Antibody edits against a Brevundimonas MmcQ/YjbR family protein

The starting design is an antibody Fv set against a MmcQ/YjbR family DNA-binding protein from Brevundimonas. All structures and outcomes here are model predictions, untested by experiment.

Target: MTKDEVDALIMALPGAEHSTAYGQPCWRIAGKFLTRLRAEDDSLALDVGSIERRDMLVEVDPEVFHITDHYRPYAYALIRIERVDPDWLKAELASRWRKVALAKLRKAHPEMAEAG

Starting design: VH: DVQLQESGPSLVKPSQTLSLTCSVTGDTKSFEALSWIRKFPGNRLEYMGYVPKNGPIYYNPSLKSRISITRDTSKNQYYLDLNSVTTEDTATYYCANEDNDYWGQGTLVTVSA VL: DIVLTQSPATLSVTPGNSVSLSCRASQSVVGFLHWYQQKSHESPRLLIKFGNRLASGIPSRFSGSGSGTDFTLSINSVETEDFGMYFCQQGIYQPPTFGGGTKLEIK

In silico complex, binder last:
């Protein structure tokens, strides 16, 4: 996927906005951190729910998923946008949205909140 | 709201180290990071480096061999050292917050023999 | 490094008229492009963030549009306090880079 395609997927989420975290570019959902794109390797840093799941993704598909030492204690996977399946990423972003979005936002978008 | 103020010498000789301080006042609890930016004669702006309150410091690769940024968070002060300066380092030096919506007034540093 | 090319270099306008300033990136910066104003003897002032979001305290006569490589800053009904330099800046690639500026001056 290109950067413009990734941005389009993220910006389709309710409440999505361009932002910064500690002065670095990121995307937020109504002020809450969602993900960022790493300039070093064009990877999205995305919380995938658990370290166990992150490790499974990296083991099963290392062409798409990786980590650096900095991320080892966190449930973040680094996702190479040039390699990732767009449908997988769309579903993963929606899953992360359901965990990040506050209750008011989820109530305003019930089809999105329940499409798990 | 935060206020930022650059301070340091206005004149530095070639081959010396340019040393500047940025002092942060006001709502310092909301302050997350500081950028150093300089403006050369002729209106060219260059991003020099980025220092969060916590975490790694970023340096522009074009300056990496000569630049050092440090901080004293207890004083809300951030420091810039640029080693081995030449006349090409003559510029107005600014500090700015994480979103670049608060800037210091700038300090002109002239490098001249 | 990402090169931002601003055009025109100088723009002469009679107060009350509207203008548009261009910033073109050497590759896509997505929506991570910002606009600054700098008047003589002042620090830069953030006008537009993320392509189209007005910064706090900026008059509504300023607006931004574009994404990817082509961005526009528009000033509707220019006022005398608007004369000065305008810079764009990208923030998604390291190092962050600035455009060369557009000087807005009285006709």
């Amino acid at each position: 996927m290109t950067k413009d395609e990734v941005d389009a997927l993220i910006m389709a989420l309710p409440g999505a906005e361009h932002s910064t975290a500690y002065g670095q570019p990121c995307w937020r959902i109504a002020g809450k951190f969602l993900t960022r794109l790493r300039a070093e390797d064009d990877s999205l840093a995305l919380d995938v729910g658990s370290i166990e799941r992150r490790d499974m993704l990296v083991e099963v598909d290392p062409e798409v998923f990786h980590i650096t030492d900095h991320y080892r204690p966190y449930a973040y996977a680094l996702i190479r946008i040039e390699r990732v399946d767009p449908d997988w990423l769309k579903a993963e972003l929606a899953s992360r949205w359901r965990k990040v979005a506050l209750a008011k936002l989820r109530k305003a978008h019930p089809e999105m909140a329940e499409a798990g | 709201d935060v206020q930022l103020q650059e301070s340091g010498p206005s004149l530095v000789k070639p081959s010396q180290t340019l040393s500047l301080t940025c002092s942060v006042t006001g709502d310092t609890k909301s302050f997350e990071a500081l950028s150093w930016i300089r403006k050369f004669p002729g209106n060219r702006l260059e991003y020099m480096g980025y220092v969060p309150k916590n975490g790694p410091i970023y340096y522009n690769p074009s300056l990496k061999s000569r630049i050092s940024i440090t901080r004293d968070t207890s004083k809300n002060q951030y420091y810039l050292d640029l080693n081995s300066v030449t006349t090409e380092d003559t510029a107005t030096y600014y500090c700015a917050n994480e979103d670049n919506d608060y800037w210091g007034q700038g300090t002109l540093v002239t490098v001249s023999a | 490094d990402i090169v931002l090319t601003q055009s025109p270099a100088t723009l002469s306008v009679t107060p009350g008229n509207s203008v548009s300033l261009s910033c073109r990136a050497s590759q896509s910066v997505v929506g991570f492009l910002h606009w600054y104003q700098q008047k003589s003897h002042e620090s830069p002032r953030l006008l537009i963030k993320f392509g189209n979001r007005l910064a706090s305290g900026i008059p509504s006569r300023f607006s931004g549009s574009g994404s990817g490589t082509d961005f526009t800053l528009s000033i509707n009904s220019v006022e005398t306090e608007d004369f000065g330099m305008y810079f764009c800046q990208q923030g998604i690639y390291q190092p962050p880079t600035f455009g060369g500026g557009t000087k807005l001056e009285i006709k």

Numbering is sequential along each chain; binder residues are marked VH or VL, and unmarked residues are the target's. VL S28, V30 and Y93 meet a helix bearing K3, D4 and D7. VL F32, F50, R53 and Q94 lie against strands containing H18, S19, Q24, P25 and W27. VH E32 and Y50 reach the loop at Y22 and G23, and VH D99 hydrogen-bonds to T20. Each mutant is made from, and compared with, the best design so far, called the parent sequence.

What does VH E32K, a charge reversal in CDR-H1, do?

Result: It is predicted to be neutral and is not kept. The glutamate packs against Y22, whereas the lysine has no steady partner, so that contact appears dispensable.

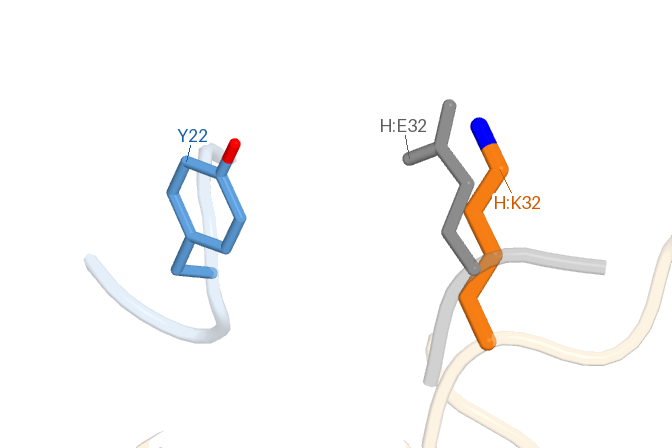
VH E32K near Y22, with the old side chain gray, the new one orange and target residues blue. The close-ups each come from a single predicted structure, whose polar contacts are dashed; the text goes by what most predictions agree on, which may be fewer bonds.

How does VL F32W, in CDR-L1, fare?

Result: Predicted affinity rises, and the edit enters the parent sequence. Tryptophan retains phenylalanine's packing on H18, P25 and W27, reaches C26, and hydrogen-bonds to the S19 backbone. Its larger ring, with an NH donor, seems to suit strands offering both nonpolar surface and an accessible backbone. The gain comes even though VH E32 leaves Y22 and VH D99 leaves T20.

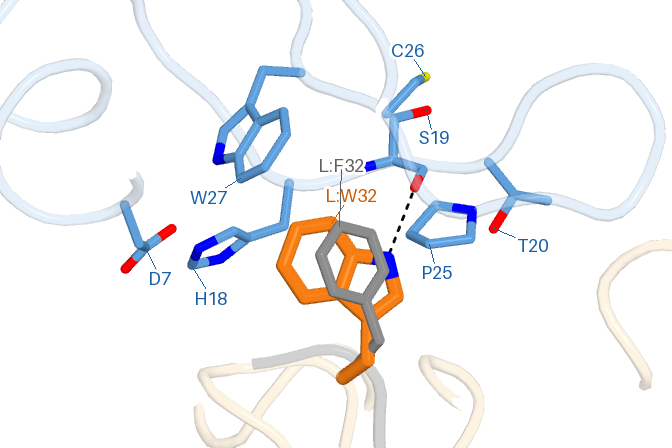
VL F32W beside H18, S19, P25, C26 and W27.

What follows from VL V30P in CDR-L1 together with VL Y93I in CDR-L3?

Result: The mutant scores far below the parent sequence and is dropped. Valine touches K3 and D7, but proline only D7. Isoleucine still packs on K3 but lacks tyrosine's hydrogen bond to it. Both edits loosen contact with the helix, and proline may also distort the loop; their shares cannot be separated.

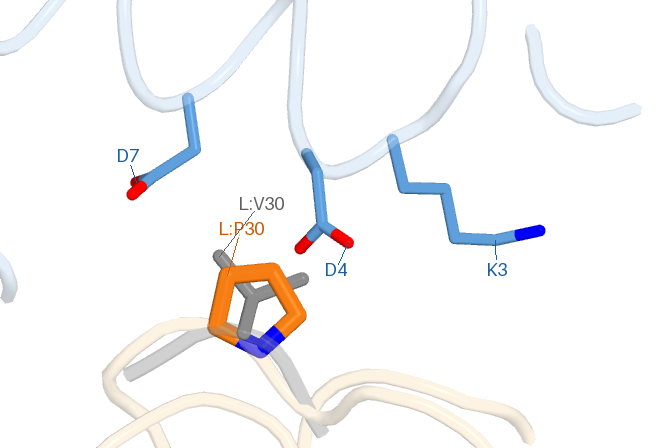
VL V30P beside K3, D4 and D7.

Does VL I92L, in CDR-L3, make a difference?

Result: The modelled interaction gets stronger, and leucine is carried forward. Both isomers pack on P25, so the contacts do not explain the gain. Moving the branch away from the backbone may give a better fit against the proline ring.

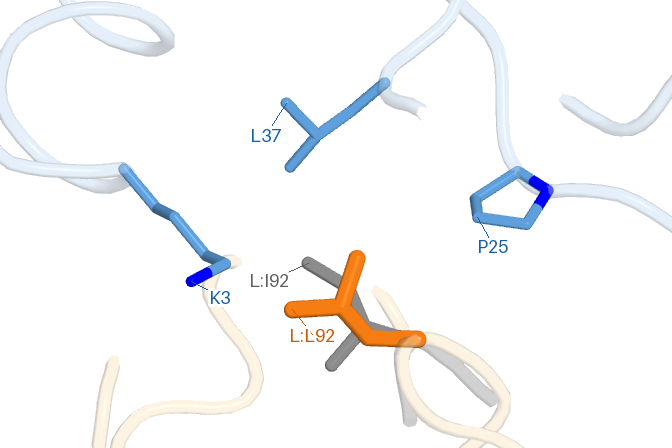
VL I92L with K3, P25 and L37.

What happens with VH D99Y in CDR-H3 and VL R53Y in CDR-L2?

Result: The pair is predicted to be deleterious and is set aside. VH D99 has no steady contact by now, and its replacement only grazes T20. VL R53 hydrogen-bonds to the H18 backbone, whereas tyrosine there just brushes E17. Losing that bond is a plausible cause, though neither edit is tried alone.

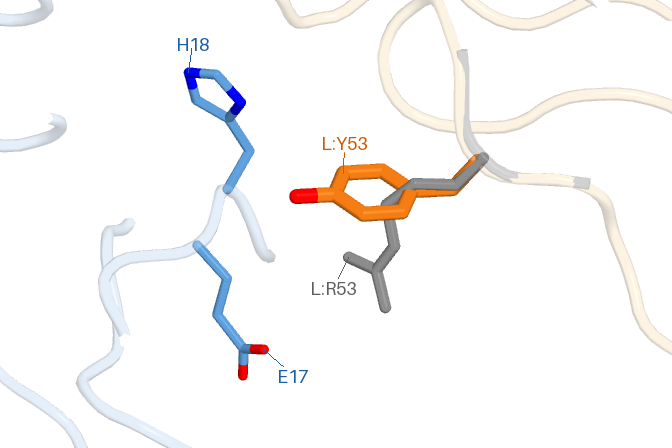
VL R53Y near E17 and H18.

What is the effect of VL G31L, in CDR-L1?

Result: It is predicted to be tolerated, without benefit, so glycine stays. Leucine packs against H18, which glycine hardly reaches. Elsewhere, VH E98 bonds to the Y22 backbone, VL V30 reaches D4 and VL L92 reaches K3, but VL W32 loses C26 and VL Y93 loses its hydrogen bond to K3. Gains and losses may cancel.

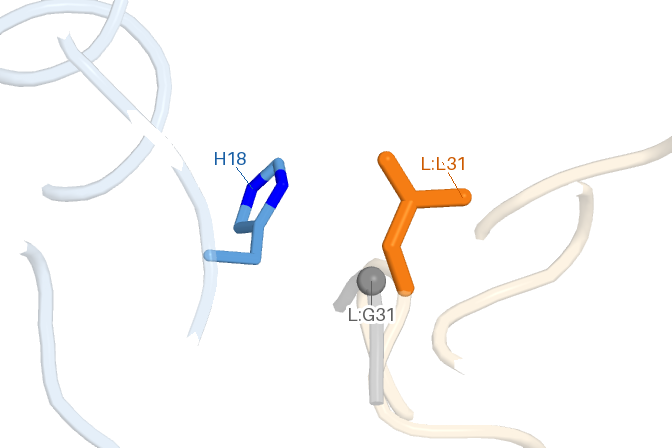
VL G31L beside H18.

How do VL S28M in CDR-L1 and VL L92W in CDR-L3 perform together?

Result: Predicted affinity falls sharply, and both are discarded. In the parent sequence, serine hydrogen-bonds to D4 and leucine packs on P25. The mutant cannot be placed reliably, so its contacts are unknown. Methionine has no hydroxyl to offer D4, and tryptophan may crowd P25, but either explanation is conjecture.

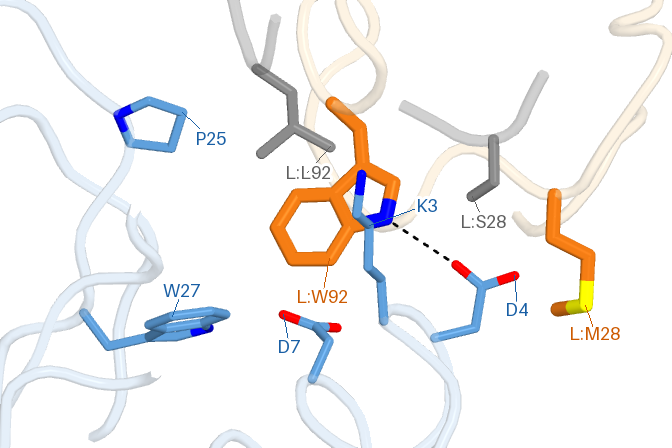
VL L92W and VL S28M with K3, D4, D7, P25 and W27.

What comes of pairing VL G31K with VL W32Y, neighbors in CDR-L1?

Result: The combination is predicted to be highly damaging and is not adopted. Lysine packs on H18 where glycine scarcely touches it. Tyrosine keeps H18 and P25, gives up packing on C26 and W27, and bonds to the backbone of C26 instead of S19. New contacts from VL V30, L92 and Q94 to D4, K3 and A39, respectively, do not compensate. Losing tryptophan probably costs something, though lysine may contribute.

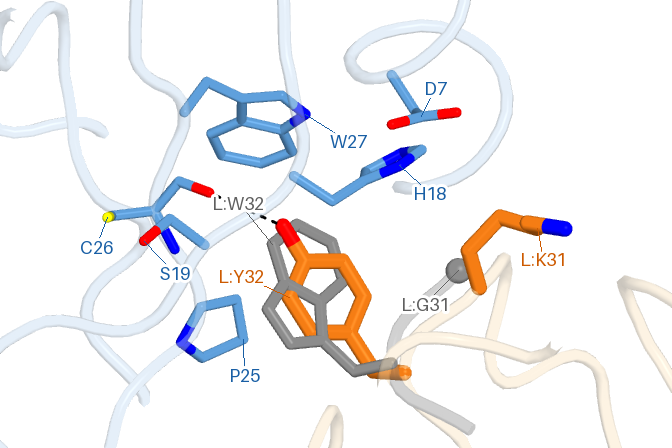
VL W32Y and VL G31K near H18, S19, P25, C26 and W27.

How does VL F50M, in CDR-L2, compare?

Result: It scores below the parent sequence, so phenylalanine remains. Both side chains pack on H18 and S19, leaving no lost contact to blame. A flat, rigid ring may cover the histidine and its strand better than a flexible chain.

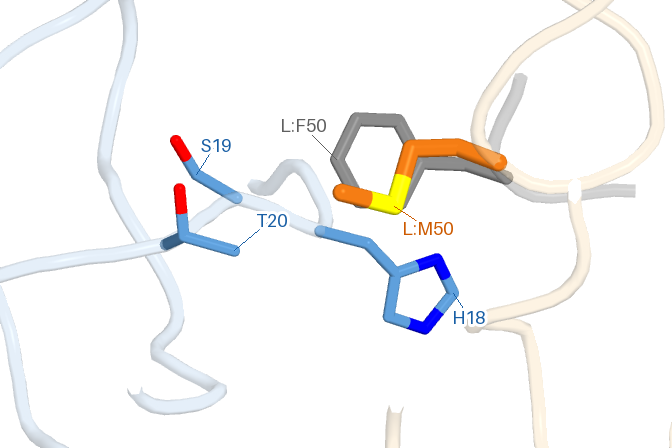
VL F50M beside H18, S19 and T20.

What does VL S28E do in CDR-L1?

Result: The modelled interaction gets much weaker, and the edit is rejected. Serine's hydrogen bond to D4 gives way to a carboxylate pressed against that aspartate. The likely repulsion appears to outweigh new contacts between VH Y50 and the Y22 backbone and between VL L92 and K3.

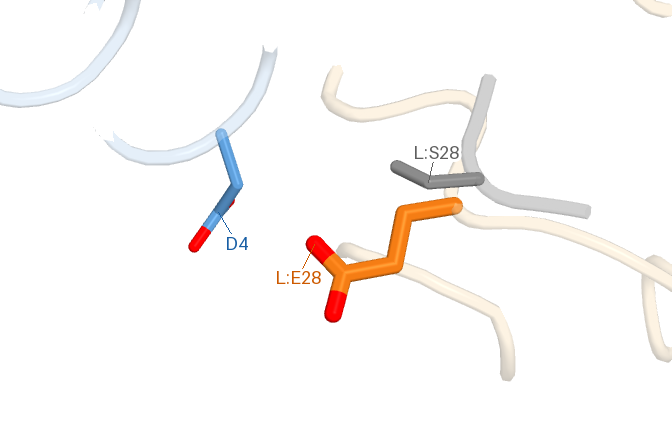
VL S28E beside D4.

What if VL W32F restores the original CDR-L1 residue?

Result: Predicted affinity falls, and tryptophan stays. Phenylalanine packs on the same residues, H18, P25, C26 and W27, but cannot hydrogen-bond to the S19 backbone. This points to that bond as part of tryptophan's advantage.

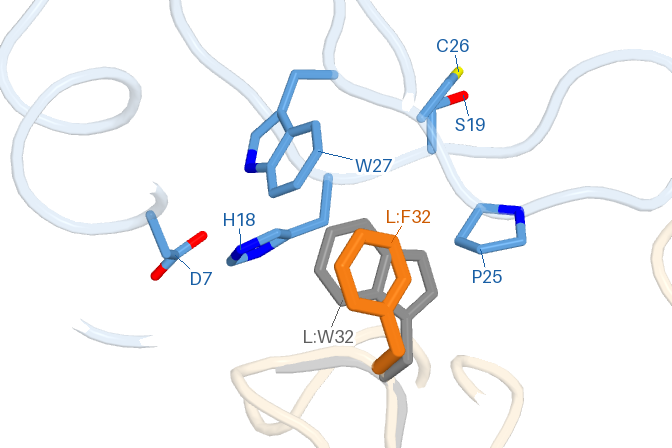
VL W32F with H18, S19, P25, C26 and W27.

How does VH A33L, in CDR-H1, turn out?

Result: It is predicted to be beneficial and joins the parent sequence. Alanine has no steady contact, and leucine only skims Y22 and G23. However, VH E98 now hydrogen-bonds to the backbone of both, and VL V30 reaches D4, while VH Y50 stops packing on Y22. The benefit may be indirect, with the added bulk settling the heavy chain around the target loop.

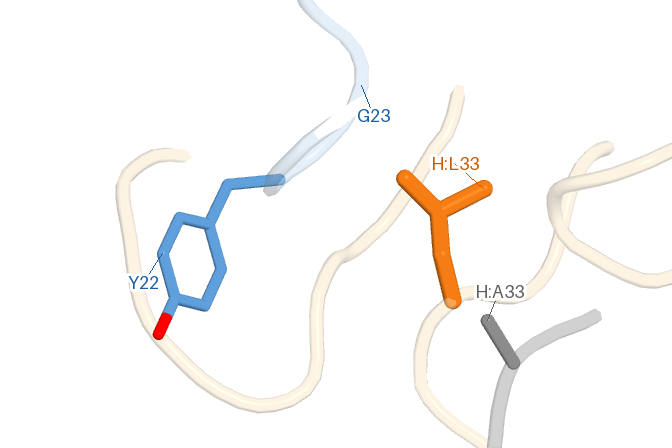
VH A33L near Y22 and G23.

What happens when VH Y50F in CDR-H2 accompanies VL G31S in CDR-L1?

Result: The mutant scores above the parent sequence, and both edits are kept. Phenylalanine preserves packing on G23 but gives up tyrosine's hydrogen bond to its backbone. Serine turns glycine's glancing touch on H18 into packing. VL Q94 also gains A39, while VL W32 loses C26. This comparison alone cannot say which edit helps.

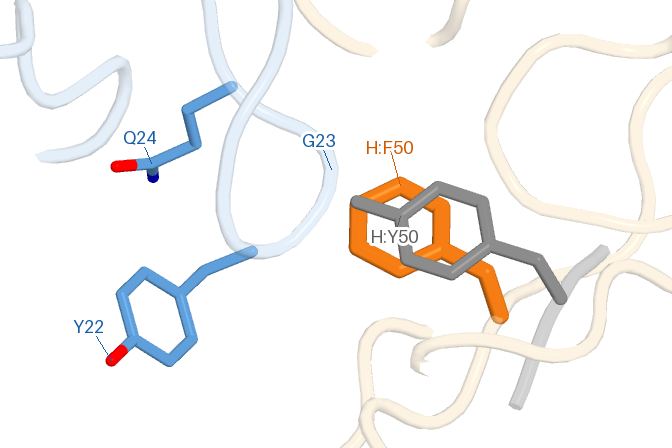
VH Y50F beside Y22, G23 and Q24.

What is the outcome of VL F50G, in CDR-L2?

Result: Predicted affinity falls steeply, so the edit is dropped. The ring's packing on H18 and S19 shrinks to a faint touch on H18, and VL S28 also loses its bond to D4. With methionine plainly worse and glycine far worse, this position seems to need bulk, preferably aromatic.

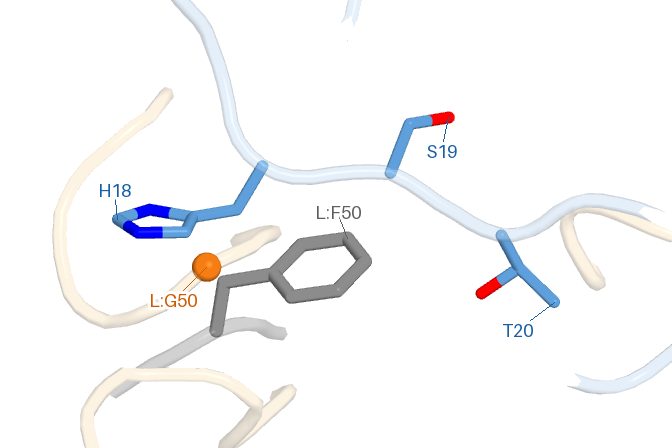
VL F50G near H18, S19 and T20.

Does VH F50Y, returning the hydroxyl to CDR-H2, change anything?

Result: It is predicted to be neutral, and phenylalanine is retained. Either ring packs on G23, and tyrosine's earlier hydrogen bond does not reappear. This suggests that VL G31S supplied the gain in the paired edit. Since leucine there brought no benefit, a small side chain may suit the space beside H18.

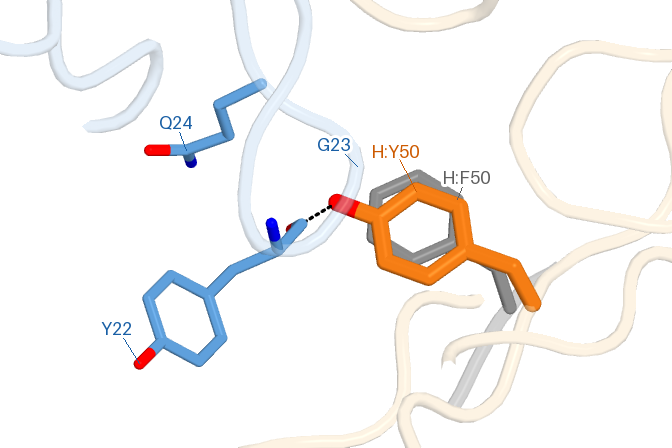
VH F50Y beside Y22, G23 and Q24.

How does VL S28K, in CDR-L1, fare?

Result: The modelled interaction gets weaker, and serine stays. Lysine replaces the hydrogen bond to D4 with a salt bridge. It is less damaging than glutamate, as its charge would suggest, but ordering and desolvating a long side chain may cost more than the bridge returns.

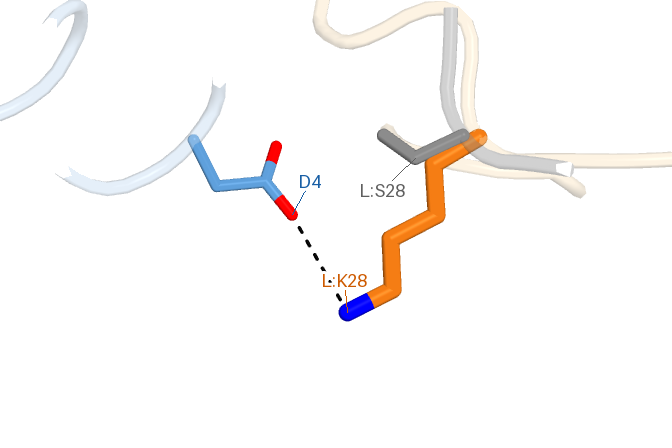
VL S28K beside D4.

The best design carries VH A33L and Y50F with VL G31S, F32W and I92L. It scores far above the starting design, and its interface is modelled with confidence.

Final design: VH: DVQLQESGPSLVKPSQTLSLTCSVTGDTKSFELLSWIRKFPGNRLEYMGFVPKNGPIYYNPSLKSRISITRDTSKNQYYLDLNSVTTEDTATYYCANEDNDYWGQGTLVTVSA VL: DIVLTQSPATLSVTPGNSVSLSCRASQSVVSWLHWYQQKSHESPRLLIKFGNRLASGIPSRFSGSGSGTDFTLSINSVETEDFGMYFCQQGLYQPPTFGGGTKLEIK

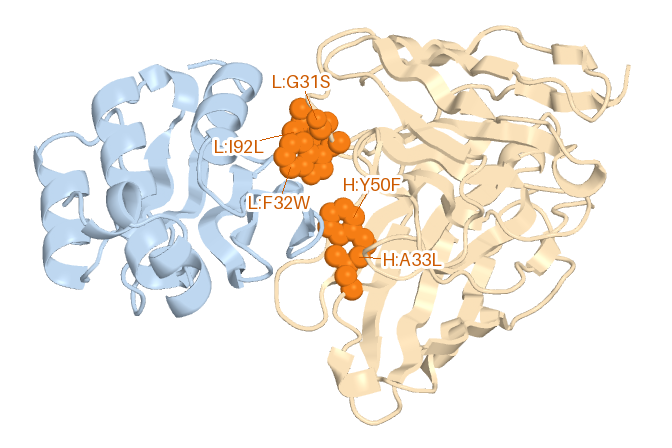
The whole final complex, with the target pale blue, the binder pale orange and side chains that differ from the start shown as orange spheres.

The predictions favor a binder that covers the target's strands with aromatic rings: tryptophan at VL 32, spanning H18, P25 and W27 and bonding to the S19 backbone, and phenylalanine at VL 50, against H18 and S19. Beside them, they prefer a small serine at VL 31 on H18 and leucine at VL 92 on P25. At the helix, they favor a short, neutral hydrogen-bonding residue at VL 28 facing D4. VL V30, Y93 and R53 look worth keeping, although they are changed only in pairs. At the Y22 and G23 loop, leucine at VH 33 is favored, with VH E98 bonding to the backbone and either phenylalanine or tyrosine at VH 50. The predictions disfavor a charged side chain at VL 28, especially an acid, a smaller ring at VL 32, and loss of the ring at VL 50.